Interviewer: The target is a TetR family transcriptional regulator from Eubacteriales, or possibly one domain of it: MPNFTKLAIQQSFLRLLSQRPITKITVKDIVEDCGINRNSFYYHFQDLPQLLETVIIESADEIISRIPESFSLEEGLTTVLERLVENKRAIRNIWASPDRAFYEQNLMRVCNYVVSRYIACRSVDLLRTLPEEELALLVDFCQCELFGQVTNWLNQNMVYDIVAHVQALCRLFEGSIAQALEAAPMEA

The starting design is a 65-residue minibinder: SDESPKEEVKRIFGVNPDSLDEEYARRMLEEYRRLKRLLGGNPRLIEELRRRVKRRFEEELRRRA

Structure prediction before any mutation:
């Protein structure tokens, strides 16, 4: 059975973080919001910074768990982006804070997961041996591009439809990624 | 090493490699190892990769049957 108290604390924190900056949230606010005592909070978390780090890490893991096995780049990206849109108010408050850097690390982890999964599966399907250095460059290029699209959206106050934006980019460039992999020698 | 490519395929992927081409097995194993390094030790991704490679071996065995 999942720990209901730990989940309640996390959900309360996300709810409050959607309403105001992290500097305006206290342990007292959280325990009152979810109807527990302070000792119950400290049983699960040392402090608010640890709670925030846990929520960021587990949110990234949850996004990854939702990515369909289809291995379509567009479907994987859509899954990630829709989850970010669902949490955009909380993300805005993290992005405006010193905790941005920790969020960026986990965003890059998600970007790397989606891109690496796609490229690995395409490489297996094509049985093409791109030189290891070029394969790493392709992954780096794609993950940095995705990371940049998301962070640019965040820096522009999330005012445009990032899902549609990235879907259009996928349609323009997915063929080019596949073509790069197909150019690798069939026989090494 | 004492282990042949076909023996390694059987060990990692659990497929019967008897009718598998030796060079095909060697190439796919090399690709599998390279992609594992790319995935950076992420257990979920590595298991997904293993299942995908297993599927490719099964398809190859069916084609040669």
């Amino acid at each position: 059975m999942p720990n209901f108290t730990k989940l309640a604390i996390q959900q309360s924190f996300l709810r409050l973080l959607s309403q105001r900056p992290i500097t305006k949230i206290t342990v007292k606010d959280i325990v009152e919001d979810c109807g527990i005592n302070r000792n119950s909070f400290y049983y699960h978390f040392q402090d608010l910074p640890q709670l925030l780090e846990t929520v960021i890490i587990e949110s990234a893991d949850e996004i990854i768990s939702r990515i369909p096995e289809s291995f379509s780049l567009e479907e994987g990206l859509t899954t990630v982006l829709e989850r970010l849109v669902e949490n955009k108010r909380a993300i805005r408050n993290i992005w405006a804070s010193p905790d941005r850097a920790f969020y960026e690390q986990n965003l890059m982890r998600v970007c790397n997961y989606v891109v690496s999964r796609y490229i690995a599966c395409r490489s297996v399907d094509l049985l093409r041996t791109l030189p290891e250095e070029e394969l790493a460059l392709l992954v780096d290029f794609c993950q940095c591009e995705l990371f940049g699209q998301v962070t640019n959206w965040l820096n522009q106050n999330m005012v445009y439809d990032i899902v549609a934006h990235v879907q259009a980019l996928c349609r323009l460039f997915e063929g080019s990624i596949a073509q790069a992999l197909e150019a690798a020698p069939m026989e090494a | 090493s004492d282990e042949s490519p076909k023996e390694e395929v059987k060990r990692i992927f659990g497929v019967n490699p008897d009718s598998l081409d030796e060079e095909y097995a060697r190439r796919m194993l090399e690709e599998y190892r390279r992609l594992k390094r790319l995935l950076g030790g992420n257990p979920r991704l590595i298991e997904e990769l293993r299942r995908r490679v297993k599927r490719r071996f099964e398809e190859e065995l069916r084609r040669r049957a």

Where do they meet?

Designer: Binder helix 2 lies along the target's S116, A120 and S123, the loop from L127 to L130, and E132, L135 and V139. Helix 3 meets I64, Y113, R117 and V124, with salt bridges to E69, R117 and D125. Every structure here is modelled, and every verdict on binding is a prediction drawn from those models.

Interviewer: What does E31V do in binder helix 2?

Designer: The modelled interface improves greatly, and this becomes the working design. Glutamate only grazes the target's S123, R128 and T129, whereas valine nestles against S123, V124, L127 and R128. A compact hydrophobic side chain probably suits this partly nonpolar spot better than a charge that is costly to bury.

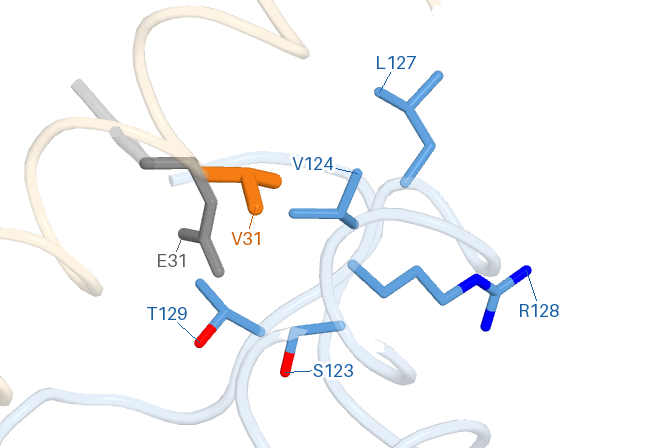
E31V beside target S123, V124, L127, R128 and T129, with the old side chain gray, the new one orange and target residues blue. These views use one predicted model apiece and draw its polar contacts as dashes; the text counts only contacts that most of the models share.

Interviewer: And R44A, in helix 3?

Designer: It is predicted to be tolerated, with no gain, so R44 stays. Arginine rests against the target's I64, S65 and Y113, while alanine makes no lasting contact. Those contacts apparently contribute little.

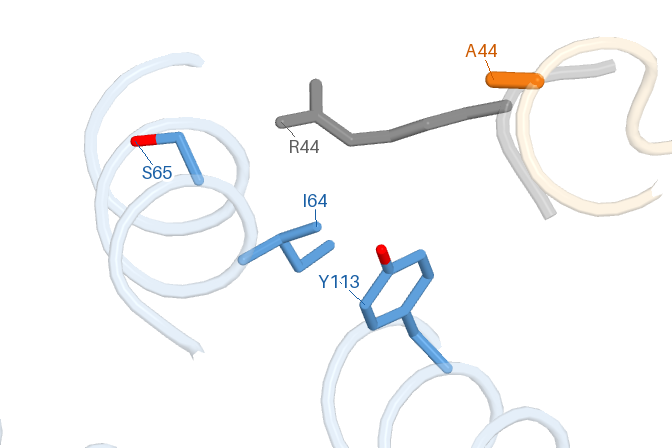
R44A with target I64, S65 and Y113.

Interviewer: What about R56K, further along that helix?

Designer: Computed binding goes up, and K56 joins the working design. Arginine has a hydrogen bond to the target's V124 backbone and a salt bridge with D125; lysine simply leans on V124. The binder's R55 also loses a salt bridge to target E69, so the contacts don't explain the gain.

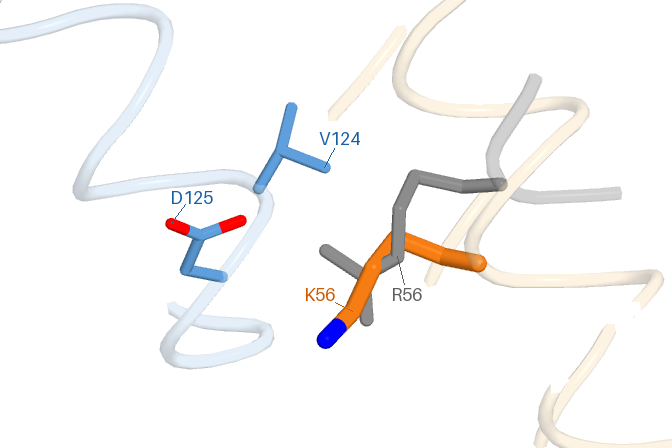
R56K with target V124 and D125.

Interviewer: How does R37H+E48L+V53L compare?

Designer: This mutant is less likely to bind, by the model, and is set aside. In helix 2, H37 still touches the target's E132 but loses the salt bridge. In helix 3, L48 gives up the bridge to R117, though it also removes a like charge near E69. L53 meets V124 as valine does. Lost charge pairing or the extra bulk at 53 could be responsible, but this mutant can't separate them.

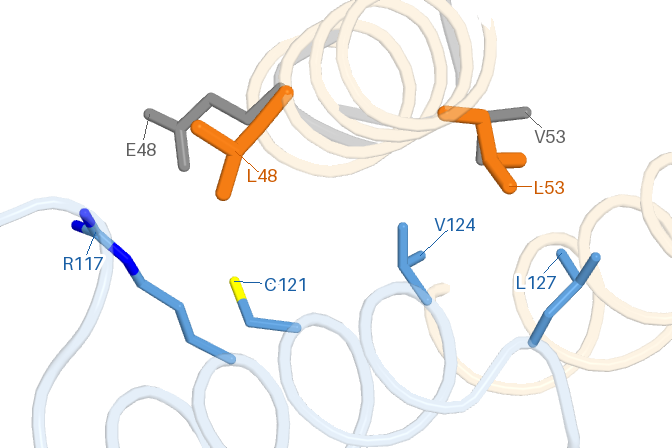
E48L and V53L with target R117, C121, V124 and L127, the old binder laid onto the new pose.

Interviewer: What happens with R52K in helix 3?

Designer: Computed binding holds about level, and the working design is unchanged. Lysine keeps the salt bridge to the target's D125 and the contact with C121, while trading F71 for V124. Either long, positive side chain seems to serve.

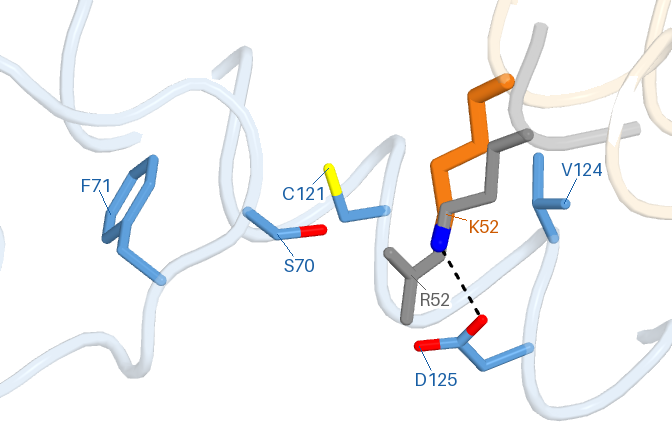
R52K with target S70, F71, C121, V124 and D125.

Interviewer: And R27K+E30L+R52K together?

Designer: The combination is predicted to be advantageous, and all three changes are carried forward. In helix 2, K27 keeps the contact with target L127, adds M186 and avoids arginine's close approach to the positive R128. L30 reaches T129 and M186, where glutamate has no steady partner. K52 retains the D125 bridge. Since R52K alone makes little difference, the helix 2 changes are the likelier source, though neither is isolated here.

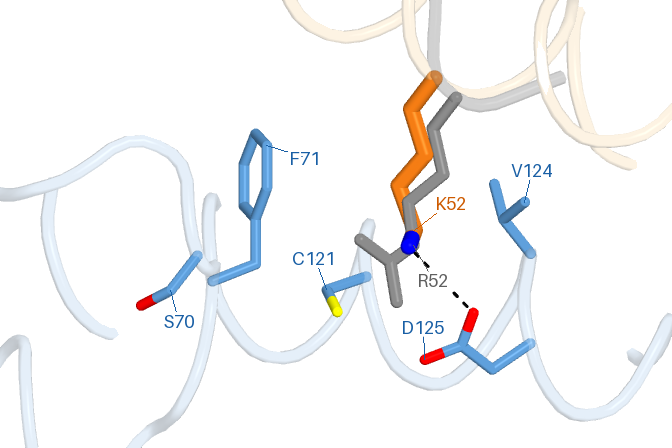
R52K with target S70, F71, C121, V124 and D125.

Interviewer: What comes of M28V+R34N+L45E?

Designer: The modelled interface deteriorates sharply, so none is kept. In helix 2, the shorter V28 touches target L127 but no longer V124, while N34 preserves the hydrogen bond to the L130 backbone and adds one to T129. In helix 3, leucine lies against Y113 and R117, but E45 only brushes Y113. The binder's K52 and K56 also lose their bridges to D125. Weaker hydrophobic packing is a plausible cause, without any one change being singled out.

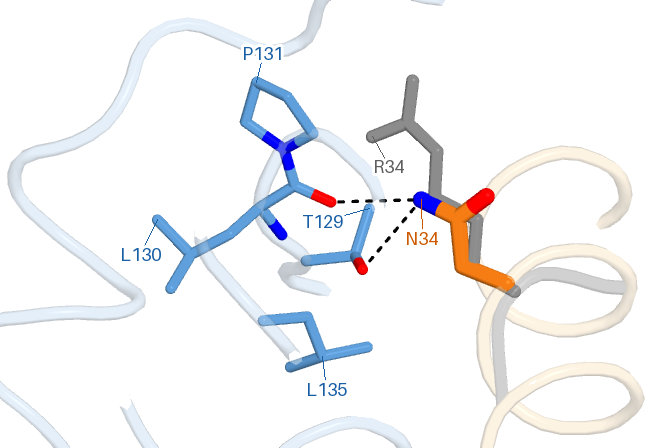
R34N with target T129, L130, P131 and L135.

Interviewer: What does R37H do by itself?

Designer: It is predicted to be tolerated, and the working design keeps R37. Histidine replaces the salt bridge to target E132 with a hydrogen bond. That suggests the earlier loss with R37H+E48L+V53L owes more to the changes at 48 or 53.

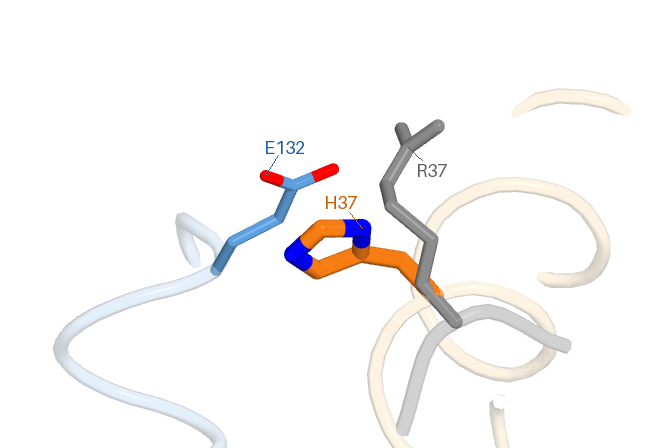
R37H with target E132.

Interviewer: How about V31H+L39A+E48Y?

Designer: Computed binding goes down steeply, and the mutant is dropped. H31 hydrogen-bonds to the target's S123 backbone but loses L127. A39, in helix 2, no longer reaches S116. Y48 swaps the R117 salt bridge for plain contact and a hydrogen bond to the E69 backbone. The binder's K27, M28 and L30 lose contacts too, as though helix 2 sits less snugly, but the blame can't be assigned from this mutant alone.

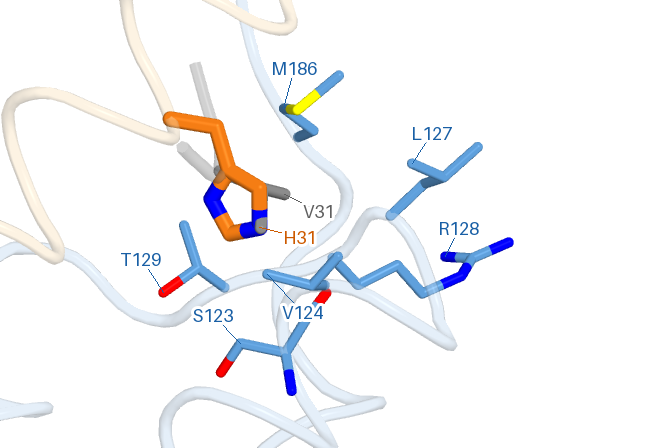
V31H with target S123, V124, L127, R128, T129 and M186.

Interviewer: And L38M, in helix 2?

Designer: The modelled interface is essentially as good as before, so L38 remains. Methionine keeps leucine's contacts with target L135 and V139 and also reaches S116. This hydrophobic patch seems to accept either side chain, with no reward for the extra reach.

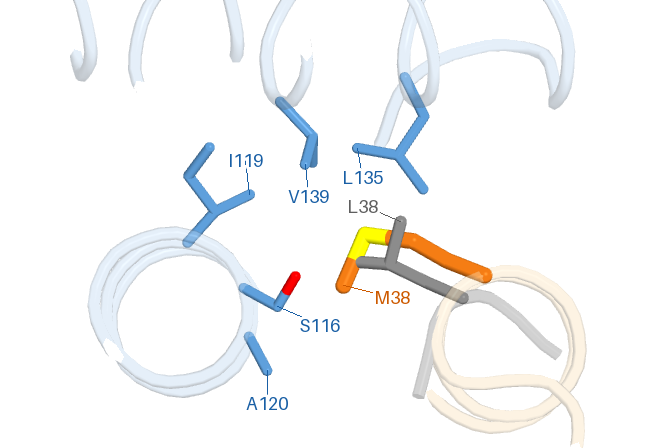
L38M with target S116, I119, A120, L135 and V139.

Interviewer: What if the change is R37Y?

Designer: By the model, the mutant is about as likely to bind, and it isn't adopted. Tyrosine lies against target E132 without arginine's salt bridge. Taken with histidine, this implies that position 37 doesn't need a positive charge.

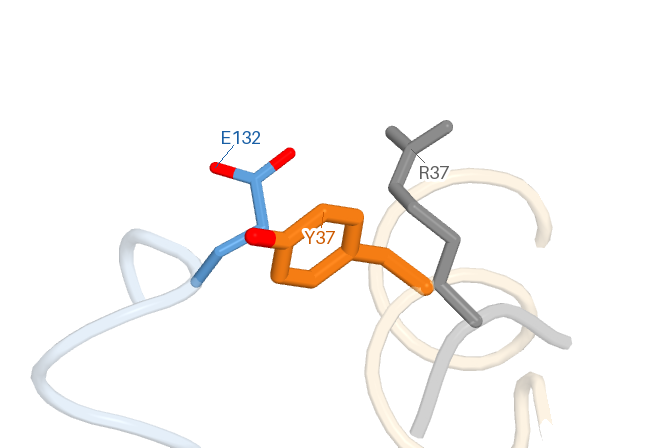
R37Y with target E132.

Interviewer: How does L39Q fare?

Designer: It is predicted to be tolerated, leaving the working design as it is. Leucine sits against target S116, while glutamine only skims S116 and A120, and the binder's L38 loses V139. Close hydrophobic contact at 39 appears dispensable.

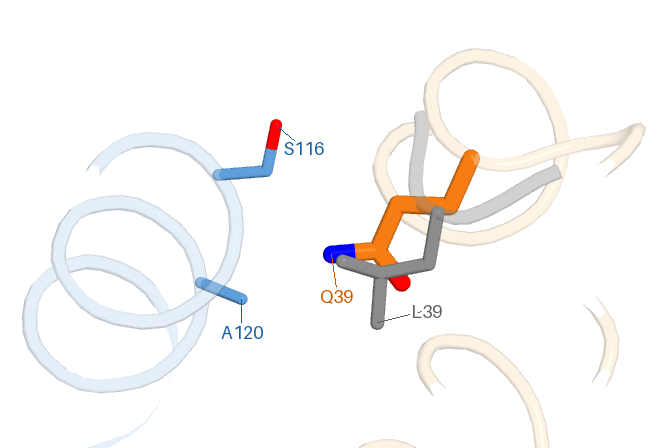
L39Q with target S116 and A120.

Interviewer: And L30A?

Designer: Computed binding hardly moves, so L30 stays. Alanine gives up the target's T129 and M186, while the binder's R34 picks up P131, E132 and L135, which may compensate. Leucine's contacts therefore look inessential. The gain from R27K+E30L+R52K may come instead from K27 or from removing the glutamate at 30.

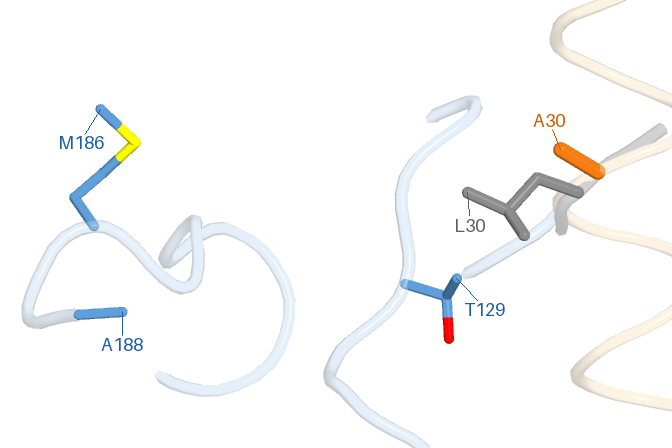
L30A with target T129, M186 and A188.

Interviewer: What does the reversal K52R give?

Designer: The modelled interface neither improves nor deteriorates appreciably, and K52 is retained. Arginine holds target C121, V124 and the D125 salt bridge, losing F71. Again the two positive residues look interchangeable here.

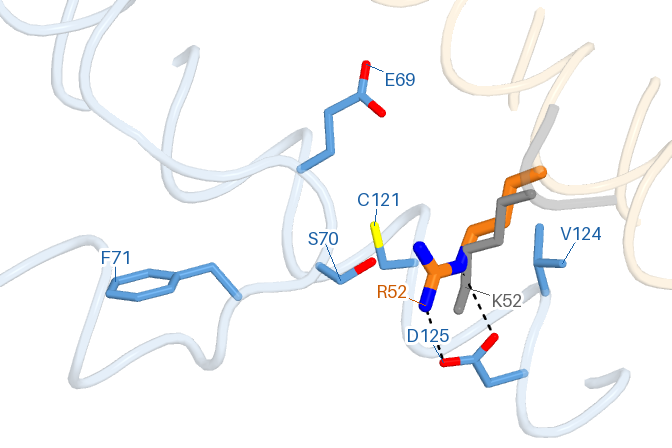
K52R with target E69, S70, F71, C121, V124 and D125.

Interviewer: What about V31H alone?

Designer: It is predicted to be highly damaging, and V31 stays. Histidine keeps the target's R128 and T129 and reaches M186, but loses S123, V124 and L127. The binder's Y24 and K27 also part from L127, and M28 from V124; a new salt bridge from R34 to target E187 doesn't make up for it. The larger, polar ring probably fails to fit where valine does and unseats its neighbours. This change could by itself account for the fall with V31H+L39A+E48Y.

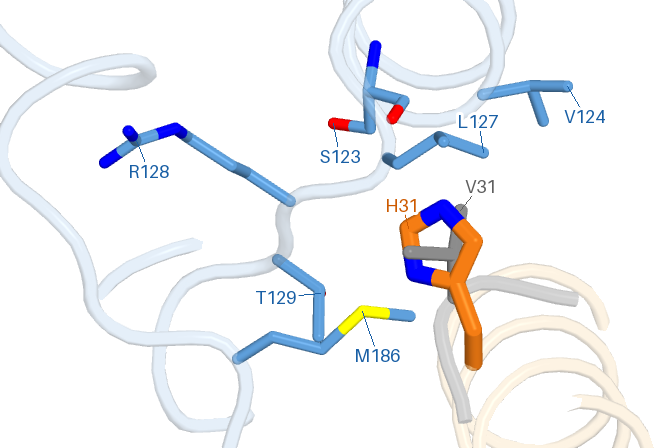
V31H with target S123, V124, L127, R128, T129 and M186.

Interviewer: Which design comes out best overall?

Designer: The one carrying R27K+E30L+E31V+R52K+R56K. By the model it is far more likely to bind than the start, and its interface is predicted with confidence. Its sequence is: SDESPKEEVKRIFGVNPDSLDEEYARKMLLVYRRLKRLLGGNPRLIEELRRKVKRKFEEELRRRA

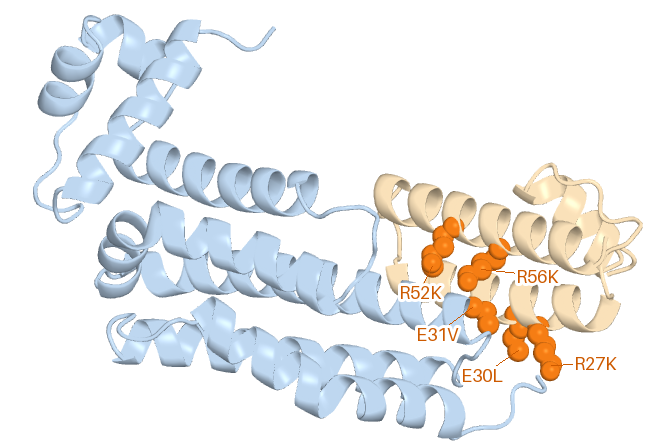
The whole final complex, target pale blue and binder pale orange, with side chains that differ from the start as orange spheres.

Interviewer: So what does this target want from a binder?

Designer: Above all, the predictions favor a compact hydrophobic residue at binder position 31, against the target's S123, V124 and L127. Valine does far better there than glutamate or histidine. Around it, Y24, K27, M28 and V53 cover the target's L127 and V124, while leucine or methionine at 38 covers L135 and V139.

Near target D125, they favor lysine over arginine at 56 and accept either at 52. They also lean toward keeping M28, R34, L45, V53 and the E48 bridge to target R117, though those positions change only within combinations. Positions 30, 37, 39 and 44 are forgiving of the single changes tried. The clearest thing to avoid is a bulky polar or acidic side chain at 31, and new hydrogen bonds seem a poor trade for the hydrophobic fit around the target's V124 and L127.